# Design review: a nanobody on a Thermoprotei lipoate–protein ligase

The binder covers a patch of this lipoate–protein ligase (the chain shown may be one domain of it) built from strands, a helix and connecting loops. A phenylalanine stands near its middle, acidic residues line one side, and a few basic residues sit around the rest. The binder is a nanobody of 122 residues. All structures and binding effects here are computed; they are plausible, but none has been measured.

Target sequence: MVEVEVTCRETFRSSKGKTVTVTAVIREGRVVEARLTGDFFVSDDSLFERLEATLSGRDCEGLKSLRLPRVLIGADEGEVVRALLRCLNC

Starting binder sequence: QVQLVESGGGLVQAGGSLRLSCAASGRPLSGGNSGWFRQAPGKERDIVAAIYGADGDAYYADSVKGRFTISRDNAKNTVYLQMNSLKPEDTAVYYCNAQSAYYDRKSRERSWGQGTQVTVSS

Modelled complex:
């Protein structure tokens, strides 16, 4: 049986008025891949790649327990996590 | 492609001030995000300040808040860093950076200048 992958796209406006889109591939209640795009500034490209990688493989409880490095300027990493929780319906 | 040229660095006594300039060519800075970064010997390059979005919102690292001011002159296509109350710990090569307005890791554009030395003597 082929497991179904679903693409979830959540767009929100940050507290600084920037548009952030979280695009996630979901499989079996887990984030397989997450991409962040938007009109925010990234302070460290390597840290940003690690941020996206850290989101991969997480289920609802894994996301709720995350502490993320601060790398987004004009956006809030906590809002990214909340968007992913919406993608997982938790 | 955008080219960035920093200027305004130099040797200054503690408590003094400097104004760094970053002149851009190739495309307008007003359509993107810009920042100042610094690298002390043996250290990684760290963000100092950023000016982002069309409205020109500013971000400052905690170590420079209240002392440094970032600004952008769209007509001159230039970003400035006004550095006041300088400390020896501010000694570093300062780099200007430009990023496209929309960030996407797969298609991002980010440009760096060659840097300008700031040395703060006690």
């Amino acid at each position: 049986m082929v497991e179904v992958e679903v693409t979830c796209r959540e767009t929100f406006r940050s507290s600084k008025g920037k548009t952030v889109t979280v695009t996630a591939v979901i499989r079996e209640g887990r984030v397989v891949e997450a991409r962040l795009t938007g009109d925010f500034f990234v302070s460290d490209d390597s840290l940003f790649e690690r941020l996206e990688a850290t989101l991969s493989g997480r289920d609802c409880e894994g996301l709720k327990s995350l502490r993320l490095p601060r790398v987004l300027i004009g956006a809030d990493e906590g809002e990214v996590v909340r968007a992913l929780l919406r993608c997982l319906n938790c | 492609q955008v080219q960035l040229v920093e200027s305004g660095g130099g040797l200054v006594q503690a408590g003094g001030s400097l104004r760094l300039s970053c002149a851009a060519s190739g495309r307008p800075l007003s359509g993107g995000n810009s920042g100042w970064f610094r690298q002390a010997p043996g250290k990684e390059r760290d963000i100092v300040a950023a000016i982002y979005g069309a409205d020109g919102d500013a971000y400052y690292a905690d170590s420079v808040k209240g002392r440094f001011t970032i600004s952008r002159d769209n007509a001159k296509n230039t970003v400035y860093l006004q550095m006041n109350s300088l400390k020896p710990e501010d000694t570093a090569v300062y780099y200007c950076n430009a990023q496209s307005a929309y960030y996407d890791r797969k298609s991002r554009e980010r440009s760096w200048g060659q840097g300008t030395q700031v040395t703060v003597s006690s």

Numbering runs sequentially along each chain. The central target residue is F41, which the starting binder surrounds with N33, F37, I47, A50 and Q99. Y52 and Y59 reach target I73, and Y52 also lies against target K18. In CDR3, Y102 and Y103 run beside target T37 and G38, while R105, R108 and R110 face target D45, E49 and E52. "The parent" below always means the best design so far.

## 1. S34M and Y102R

S34, in CDR1, only grazes target F41. Y102, in CDR3, hydrogen-bonds to target T37 and lies against T37 and G38. What this pair of mutations does, basically, is boost predicted binding, so it becomes the parent. M34 still only grazes F41, while R102 bonds to T21 and T37 and forms a salt bridge with D39. The new charge pairing is a likely contributor, though the two mutations are not separated.

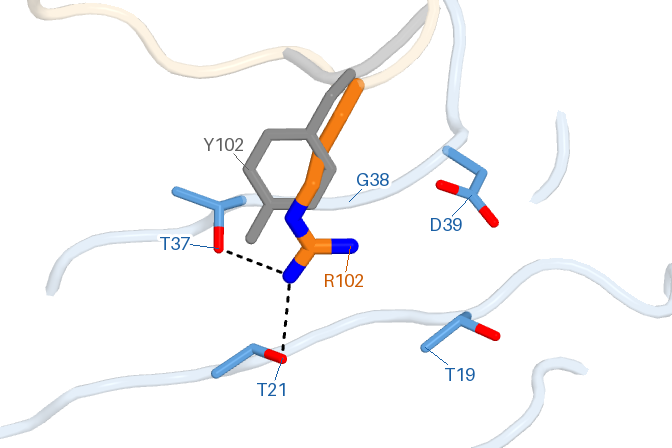
Y102R, with the old side chain gray, the new one orange and target residues T19, T21, T37, G38 and D39 blue. Here and below, any dashes link polar atoms that lie close in one sampled model; the text counts only contacts that most of the models share.

## 2. G35N and Y52R

G35, in CDR1, has slight contact with target F41. Y52, in CDR2, lies against K18 and F41 and hydrogen-bonds to the backbone of I73. In terms of binding the target, the double mutation presumably makes the binder far inferior to the parent, which stays in place. The model gives no trustworthy placement for either new residue, so contacts cannot explain the drop. An arginine near target K18 would bring like charges together, which may be part of it.

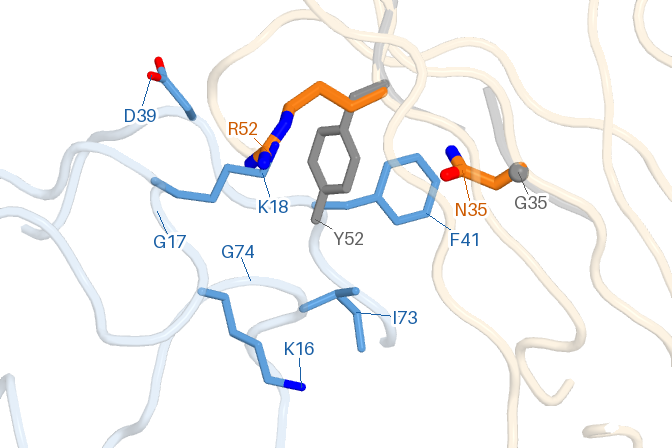
Y52R and G35N laid onto the earlier design's pose, near target K18, F41 and I73.

## 3. Y52F

This mutation acts alone on Y52, with the same contacts to target K18, F41 and I73 as before. Of the two, the better predicted binder of the target is the Y52F variant, which becomes the parent. F52 gives up the hydrogen bond to I73 but lies against K18, D39, F40, I73 and G74. R102 loses its bonds to T21 and T37, yet the balance is favorable, perhaps because a less polar ring suits the greasy side chains here.

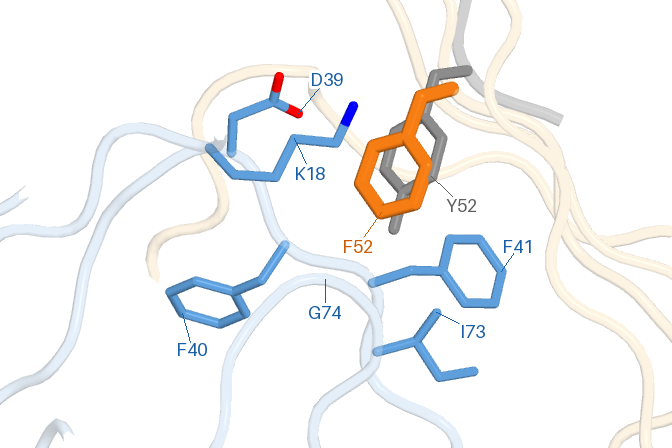
Y52F beside target K18, D39, F40, F41, I73 and G74.

## 4. D55G, D57S and Y103F

D55 and D57, both in CDR2, each form a salt bridge with target K18. Y103, in CDR3, shares a backbone-to-backbone hydrogen bond with G38 and nestles against F40, V42 and F48. The triple variant's affinity probably sinks far below the parent's, and the parent is kept. G55 has no steady contact, S57 keeps only a hydrogen bond to K18, and F103 keeps its packing but not the bond to G38. Losing two negative charges beside K18 is a plausible cost, but the three mutations cannot be told apart.

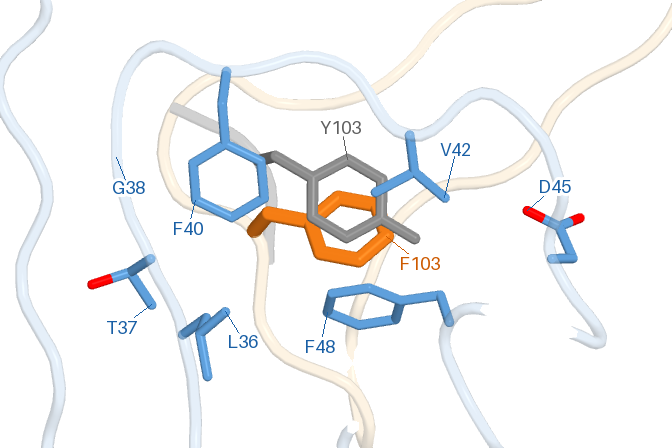
Y103F, with target L36, T37, G38, F40, V42, D45 and F48.

## 5. K106D, R108A and R110K

All three sit in CDR3. K106 lies against target R35, a residue of like charge; R108 grazes E49; R110 contacts D45 and forms a salt bridge with it. The triple variant shows better predicted binding and becomes the parent. D106 now pairs with R35 in a salt bridge, A108 touches nothing steadily, and K110 keeps the salt bridge to D45. Swapping repulsion for attraction at R35 is the likeliest help, though the mutations were not tested singly. R102 also regains its bonds to T21 and T37.

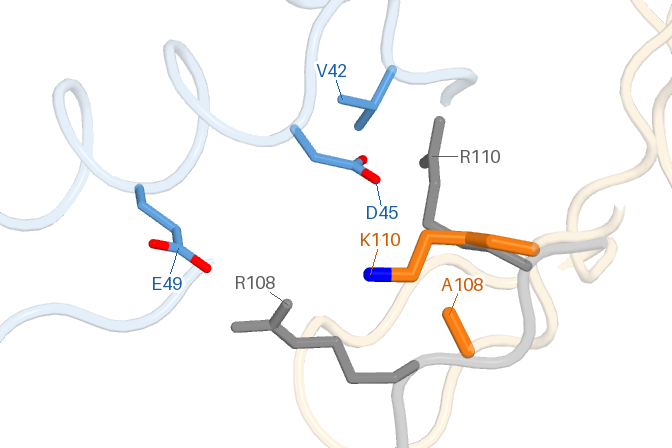
R110K and R108A near target V42, D45 and E49.

## 6. Y103H and R105T

In this parent, Y103 has its backbone bond to target G38, its contacts with F40, V42 and F48, and a hydrogen bond to D45. R105, also in CDR3, lies against F48 and E49 and forms a salt bridge with E52. Y103H with R105T, compared with the parent, is predicted to reduce affinity for the target severely, so the parent stands. H103 merely brushes T37, and T105 has no steady contact. An uncharged threonine cannot replace the salt bridge, and most of the tyrosine's contacts go too; the shares are unknown.

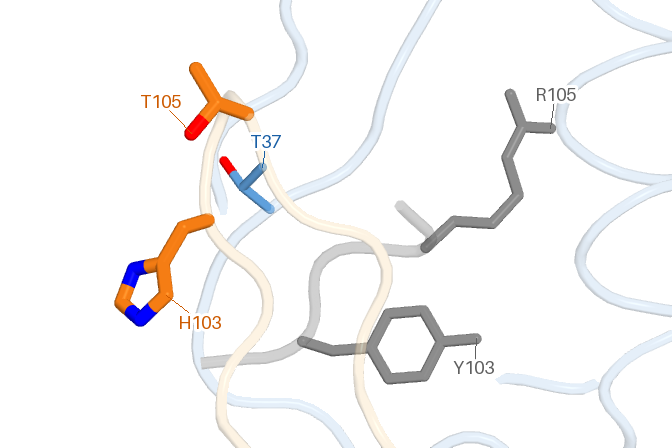
Y103H and R105T near target T37, with the old binder laid onto the new pose.

## 7. N33F

N33, in CDR1, lies against target F41. What N33F does, basically, is reduce predicted binding by a wide margin, and the parent is unchanged. F33 still rests on F41, but F37 and I47 lose their contacts with S43, and A50 loses F41. The bulkier ring may crowd its neighbors around F41, outweighing new hydrogen bonds from Q99 to the backbone of F40 and from K110 to the backbone of V42.

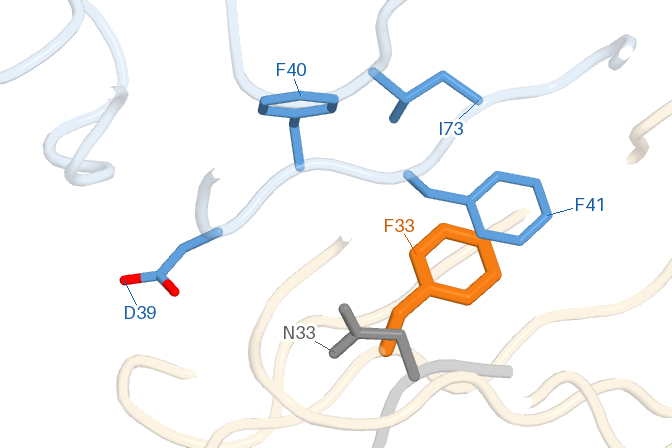
N33F, with target D39, F40, F41 and I73.

## 8. F52Y and Y103F

F52, in CDR2, lies against target K18, F40, F41 and I73. Y103 has the contacts described in design 6, including its hydrogen bond to D45. In terms of binding the target, this pair presumably makes the binder far inferior to the parent, which carries on. Y52 bonds to the backbone of I73 and G74 but leaves F40 and F41. F103 keeps everything except the bond to D45. A lost polar partner at D45 fits the drop, as does thinner contact at position 52.

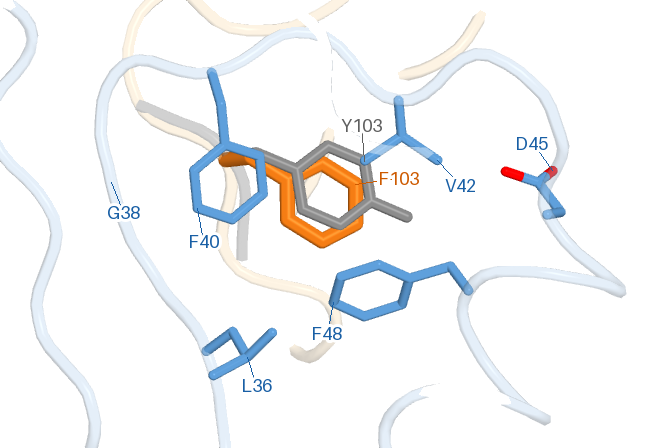
Y103F, with target L36, G38, F40, V42, D45 and F48.

## 9. A50T

A50, in CDR2, is a small residue against target F41. Of the two, the parent and the A50T variant, neither is predicted to be the better binder, and the parent is retained. T50 touches F41 and adds I73, while I47 loses its own contact with I73. One contact appears to stand in for the other.

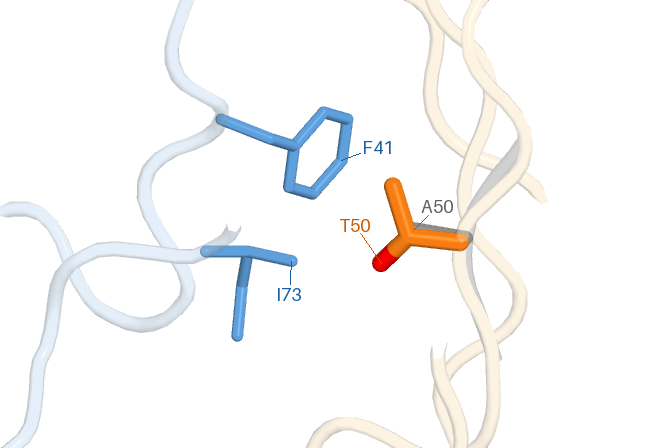
A50T beside target F41 and I73.

## 10. F52Q, N97T and R105T

F52 contacts target K18, F40, F41 and I73. N97, in CDR3, just reaches F41, and R105 holds F48, E49 and the salt bridge to E52. The triple variant's affinity probably sinks far below the parent's, so nothing carries forward. Q52 keeps F41 and I73 and bonds to the backbone of I73; T97 is little different; T105 has no steady contact. A polar side chain in a largely greasy spot and a missing positive charge near E52 both fit the loss, in unknown proportion.

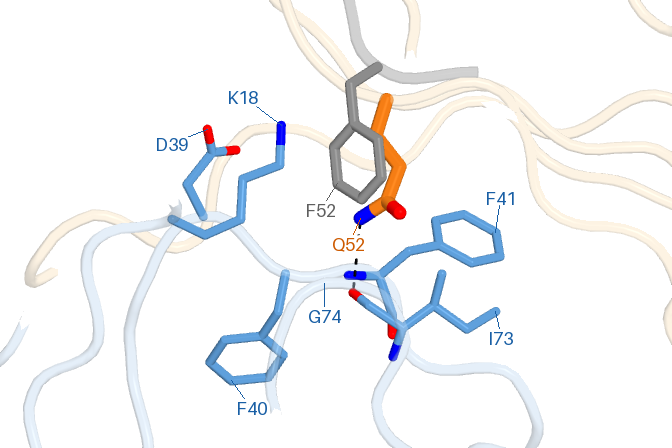
F52Q near target K18, D39, F40, F41, I73 and G74.

## 11. G35P and Y103Q

G35 slightly touches target F41, and Y103 has its full set of contacts with G38, F40, V42, D45 and F48. The double variant shows much poorer predicted binding, and the parent remains. P35 now lies against F41, but F37 and I47 lose that residue, and Q103 only skims G38. Glutamine has no aromatic ring to fill the tyrosine's place, though proline may share the blame.

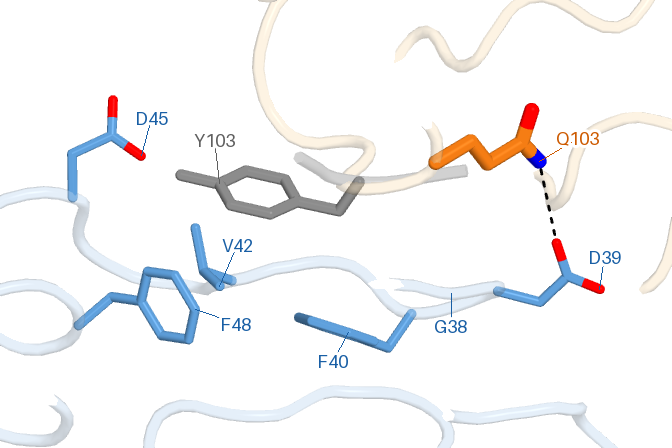
Y103Q, with target G38, D39, F40, V42, D45 and F48.

## 12. F52L, D57L and N97T

F52 has its contacts with target K18, F40, F41 and I73, D57 its salt bridge with K18, and N97 its faint touch on F41. This trio, compared with the parent, is predicted to reduce affinity for the target, and the parent holds its place. L52 loses F40, L57 lies against K16 and K18 without a charge to offer them, and T97 rests on F41. The lost salt bridge is a reasonable suspect, but not an isolated one.

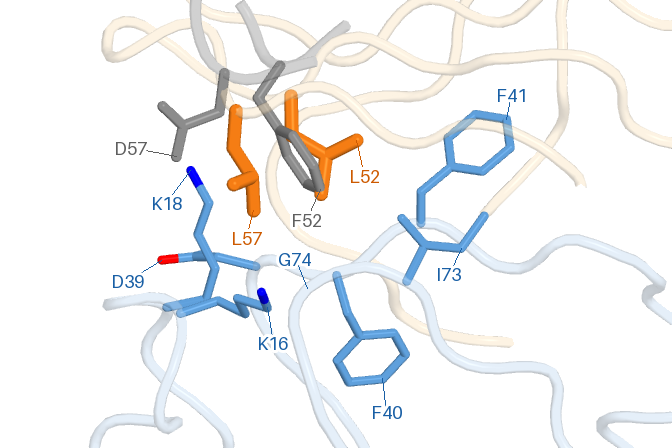
F52L and D57L, with target K16, K18, D39, F40, F41, I73 and G74.

## 13. G35A, F52V and D106S

G35 grazes target F41, F52 lies against K18, F40, F41 and I73, and D106, in CDR3, pairs with R35. What the three mutations do, basically, is cut predicted binding heavily; the parent stays. A35 sits against F41, V52 has only faint contacts, and S106 keeps a hydrogen bond to R35 but no salt bridge. Valine's smaller side chain probably covers too little here, with the lost charge pair a second candidate.

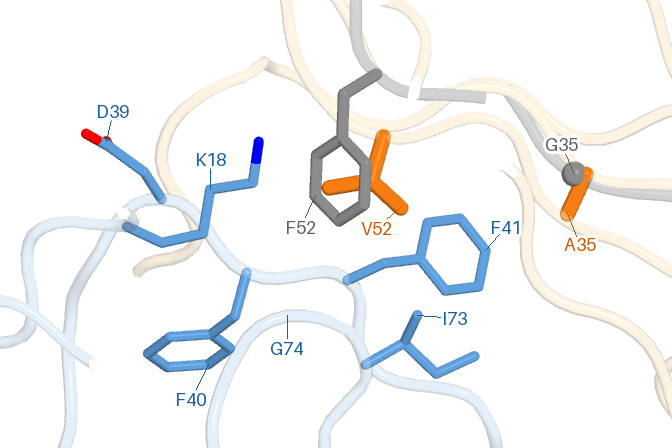
F52V and G35A near target K18, D39, F40, F41, I73 and G74.

## 14. Y103G

Y103 is changed alone, with its contacts to target G38, F40, V42, D45 and F48 at stake. In terms of binding the target, Y103G presumably makes the binder far inferior to the parent, which is kept. G103 has faint contact with T37, and R102 loses its bonds to T21 and T37. Glycine has no side chain to replace the tyrosine's ring and hydroxyl.

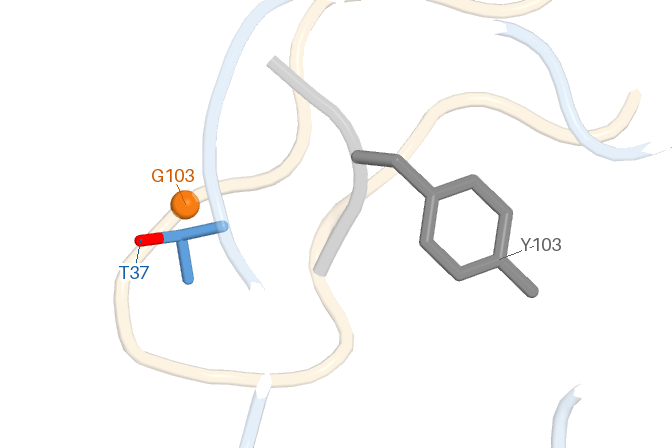
Y103G near target T37, with the old binder laid onto the new pose.

## 15. Y59V

Y59, in CDR2, lies against target I73. Of the two, the far better predicted binder of the target is the parent, so it stays. V59 still touches I73, but I47 loses F41 and S43, and A50 loses F41. The missing aromatic ring may leave this side of the interface less well supported.

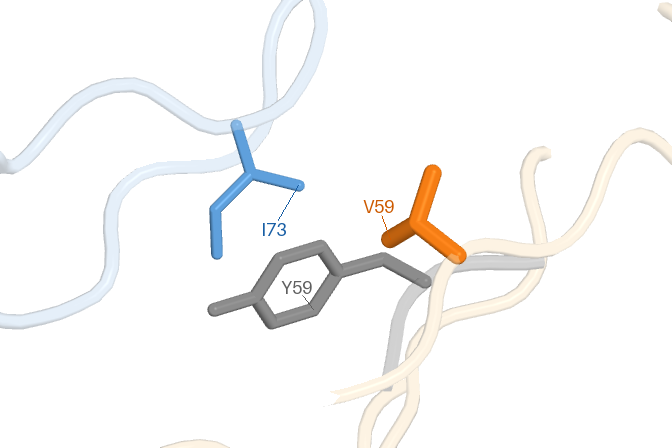
Y59V beside target I73.

## 16. A50S

A50 again rests on target F41. The A50S variant's affinity probably stays level with the parent's, and the parent is retained. S50 makes the same contact, as might be expected of a similarly small residue.

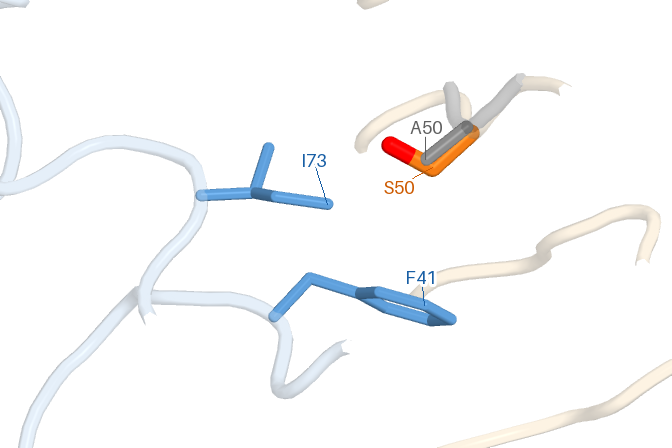
A50S near target F41 and I73.

## 17. Q99R and R102Y

Q99, in CDR3, lies against target F41 and hydrogen-bonds to the backbone of V42. R102 bonds to T21 and T37, touches G38 and forms a salt bridge with D39. The double variant shows poorer predicted binding, and the parent continues. R99 keeps the old contacts and adds a salt bridge with D45, while Y102 bonds to T37 only. The lost charge pair at D39 is the likelier cause, since R99 gives nothing up.

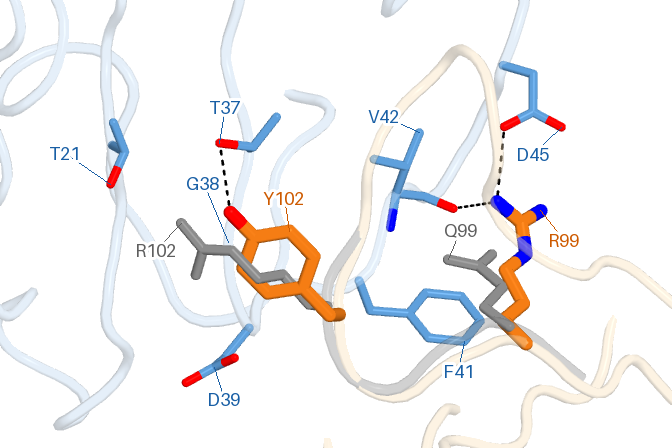
R102Y and Q99R, with target T21, T37, G38, D39, F41, V42 and D45.

## 18. Y59H

Y59 has the same contact with target I73 as in design 15. Y59H, compared with the parent, is predicted to preserve affinity for the target, and the parent is unchanged. H59 still lies against I73, while D57 loses its salt bridge with K18 and R105 its contact with E49. Histidine is also aromatic, which may be why it is tolerated.

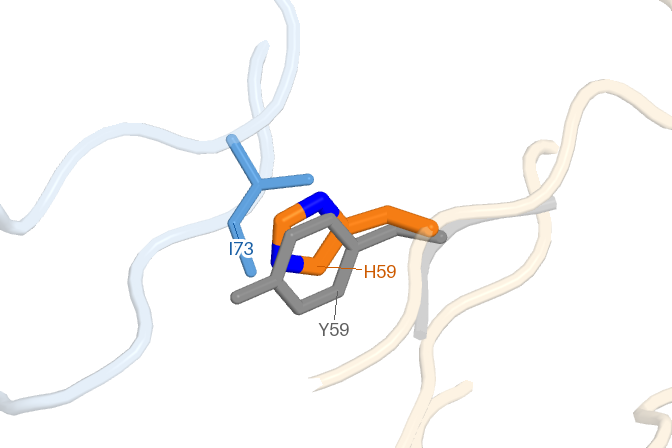
Y59H beside target I73.

## The final design

The best design is the parent left by design 5, carrying S34M, Y52F, Y102R, K106D, R108A and R110K. It is predicted to bind far better than the starting binder.

Final binder sequence: QVQLVESGGGLVQAGGSLRLSCAASGRPLSGGNMGWFRQAPGKERDIVAAIFGADGDAYYADSVKGRFTISRDNAKNTVYLQMNSLKPEDTAVYYCNAQSARYDRDSAEKSWGQGTQVTVSS

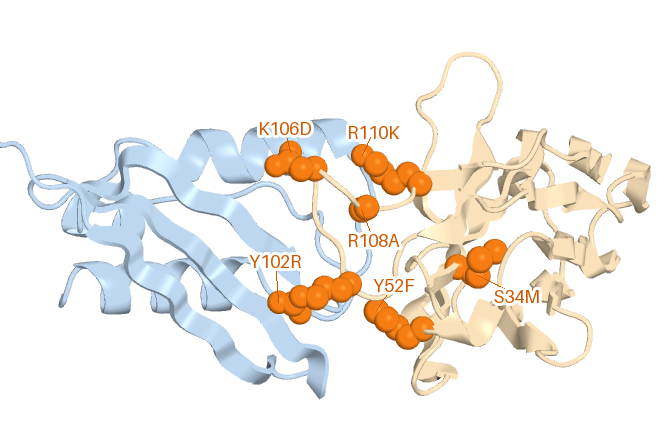
The whole final complex, target pale blue and binder pale orange, with the side chains that differ from the start as orange spheres.

## What this target wants from a binder

The predictions favor a tyrosine at binder position 103 above all. Every replacement tried there comes with a large predicted loss, and glycine shows it alone. Phenylalanine keeps most of the packing but appeared only alongside other mutations, so the value of the hydroxyl is likely rather than proven.

Position 52 favors phenylalanine, beside target K18, F40, F41 and I73. Its gain over tyrosine is isolated; the losses with arginine, glutamine, leucine and valine all came in company. Position 59 favors an aromatic side chain against I73: histidine holds level, valine does not. Around F41, position 50 accepts alanine, serine or threonine, whereas phenylalanine at 33 is best avoided. Changes to G35 always came with others and always in poor designs, so keeping glycine is the cautious choice.

Charge should be matched across the interface. The predictions favor acidic residues at 55 and 57 facing target K18 and at 106 facing R35, and basic ones at 102 facing D39, at 105 facing E52 and at 110 facing D45. The support is indirect, because these positions were never changed singly. Still, the safest reading is to avoid placing like charges together, and to avoid trading a salt bridge for a neutral side chain without a clear gain elsewhere.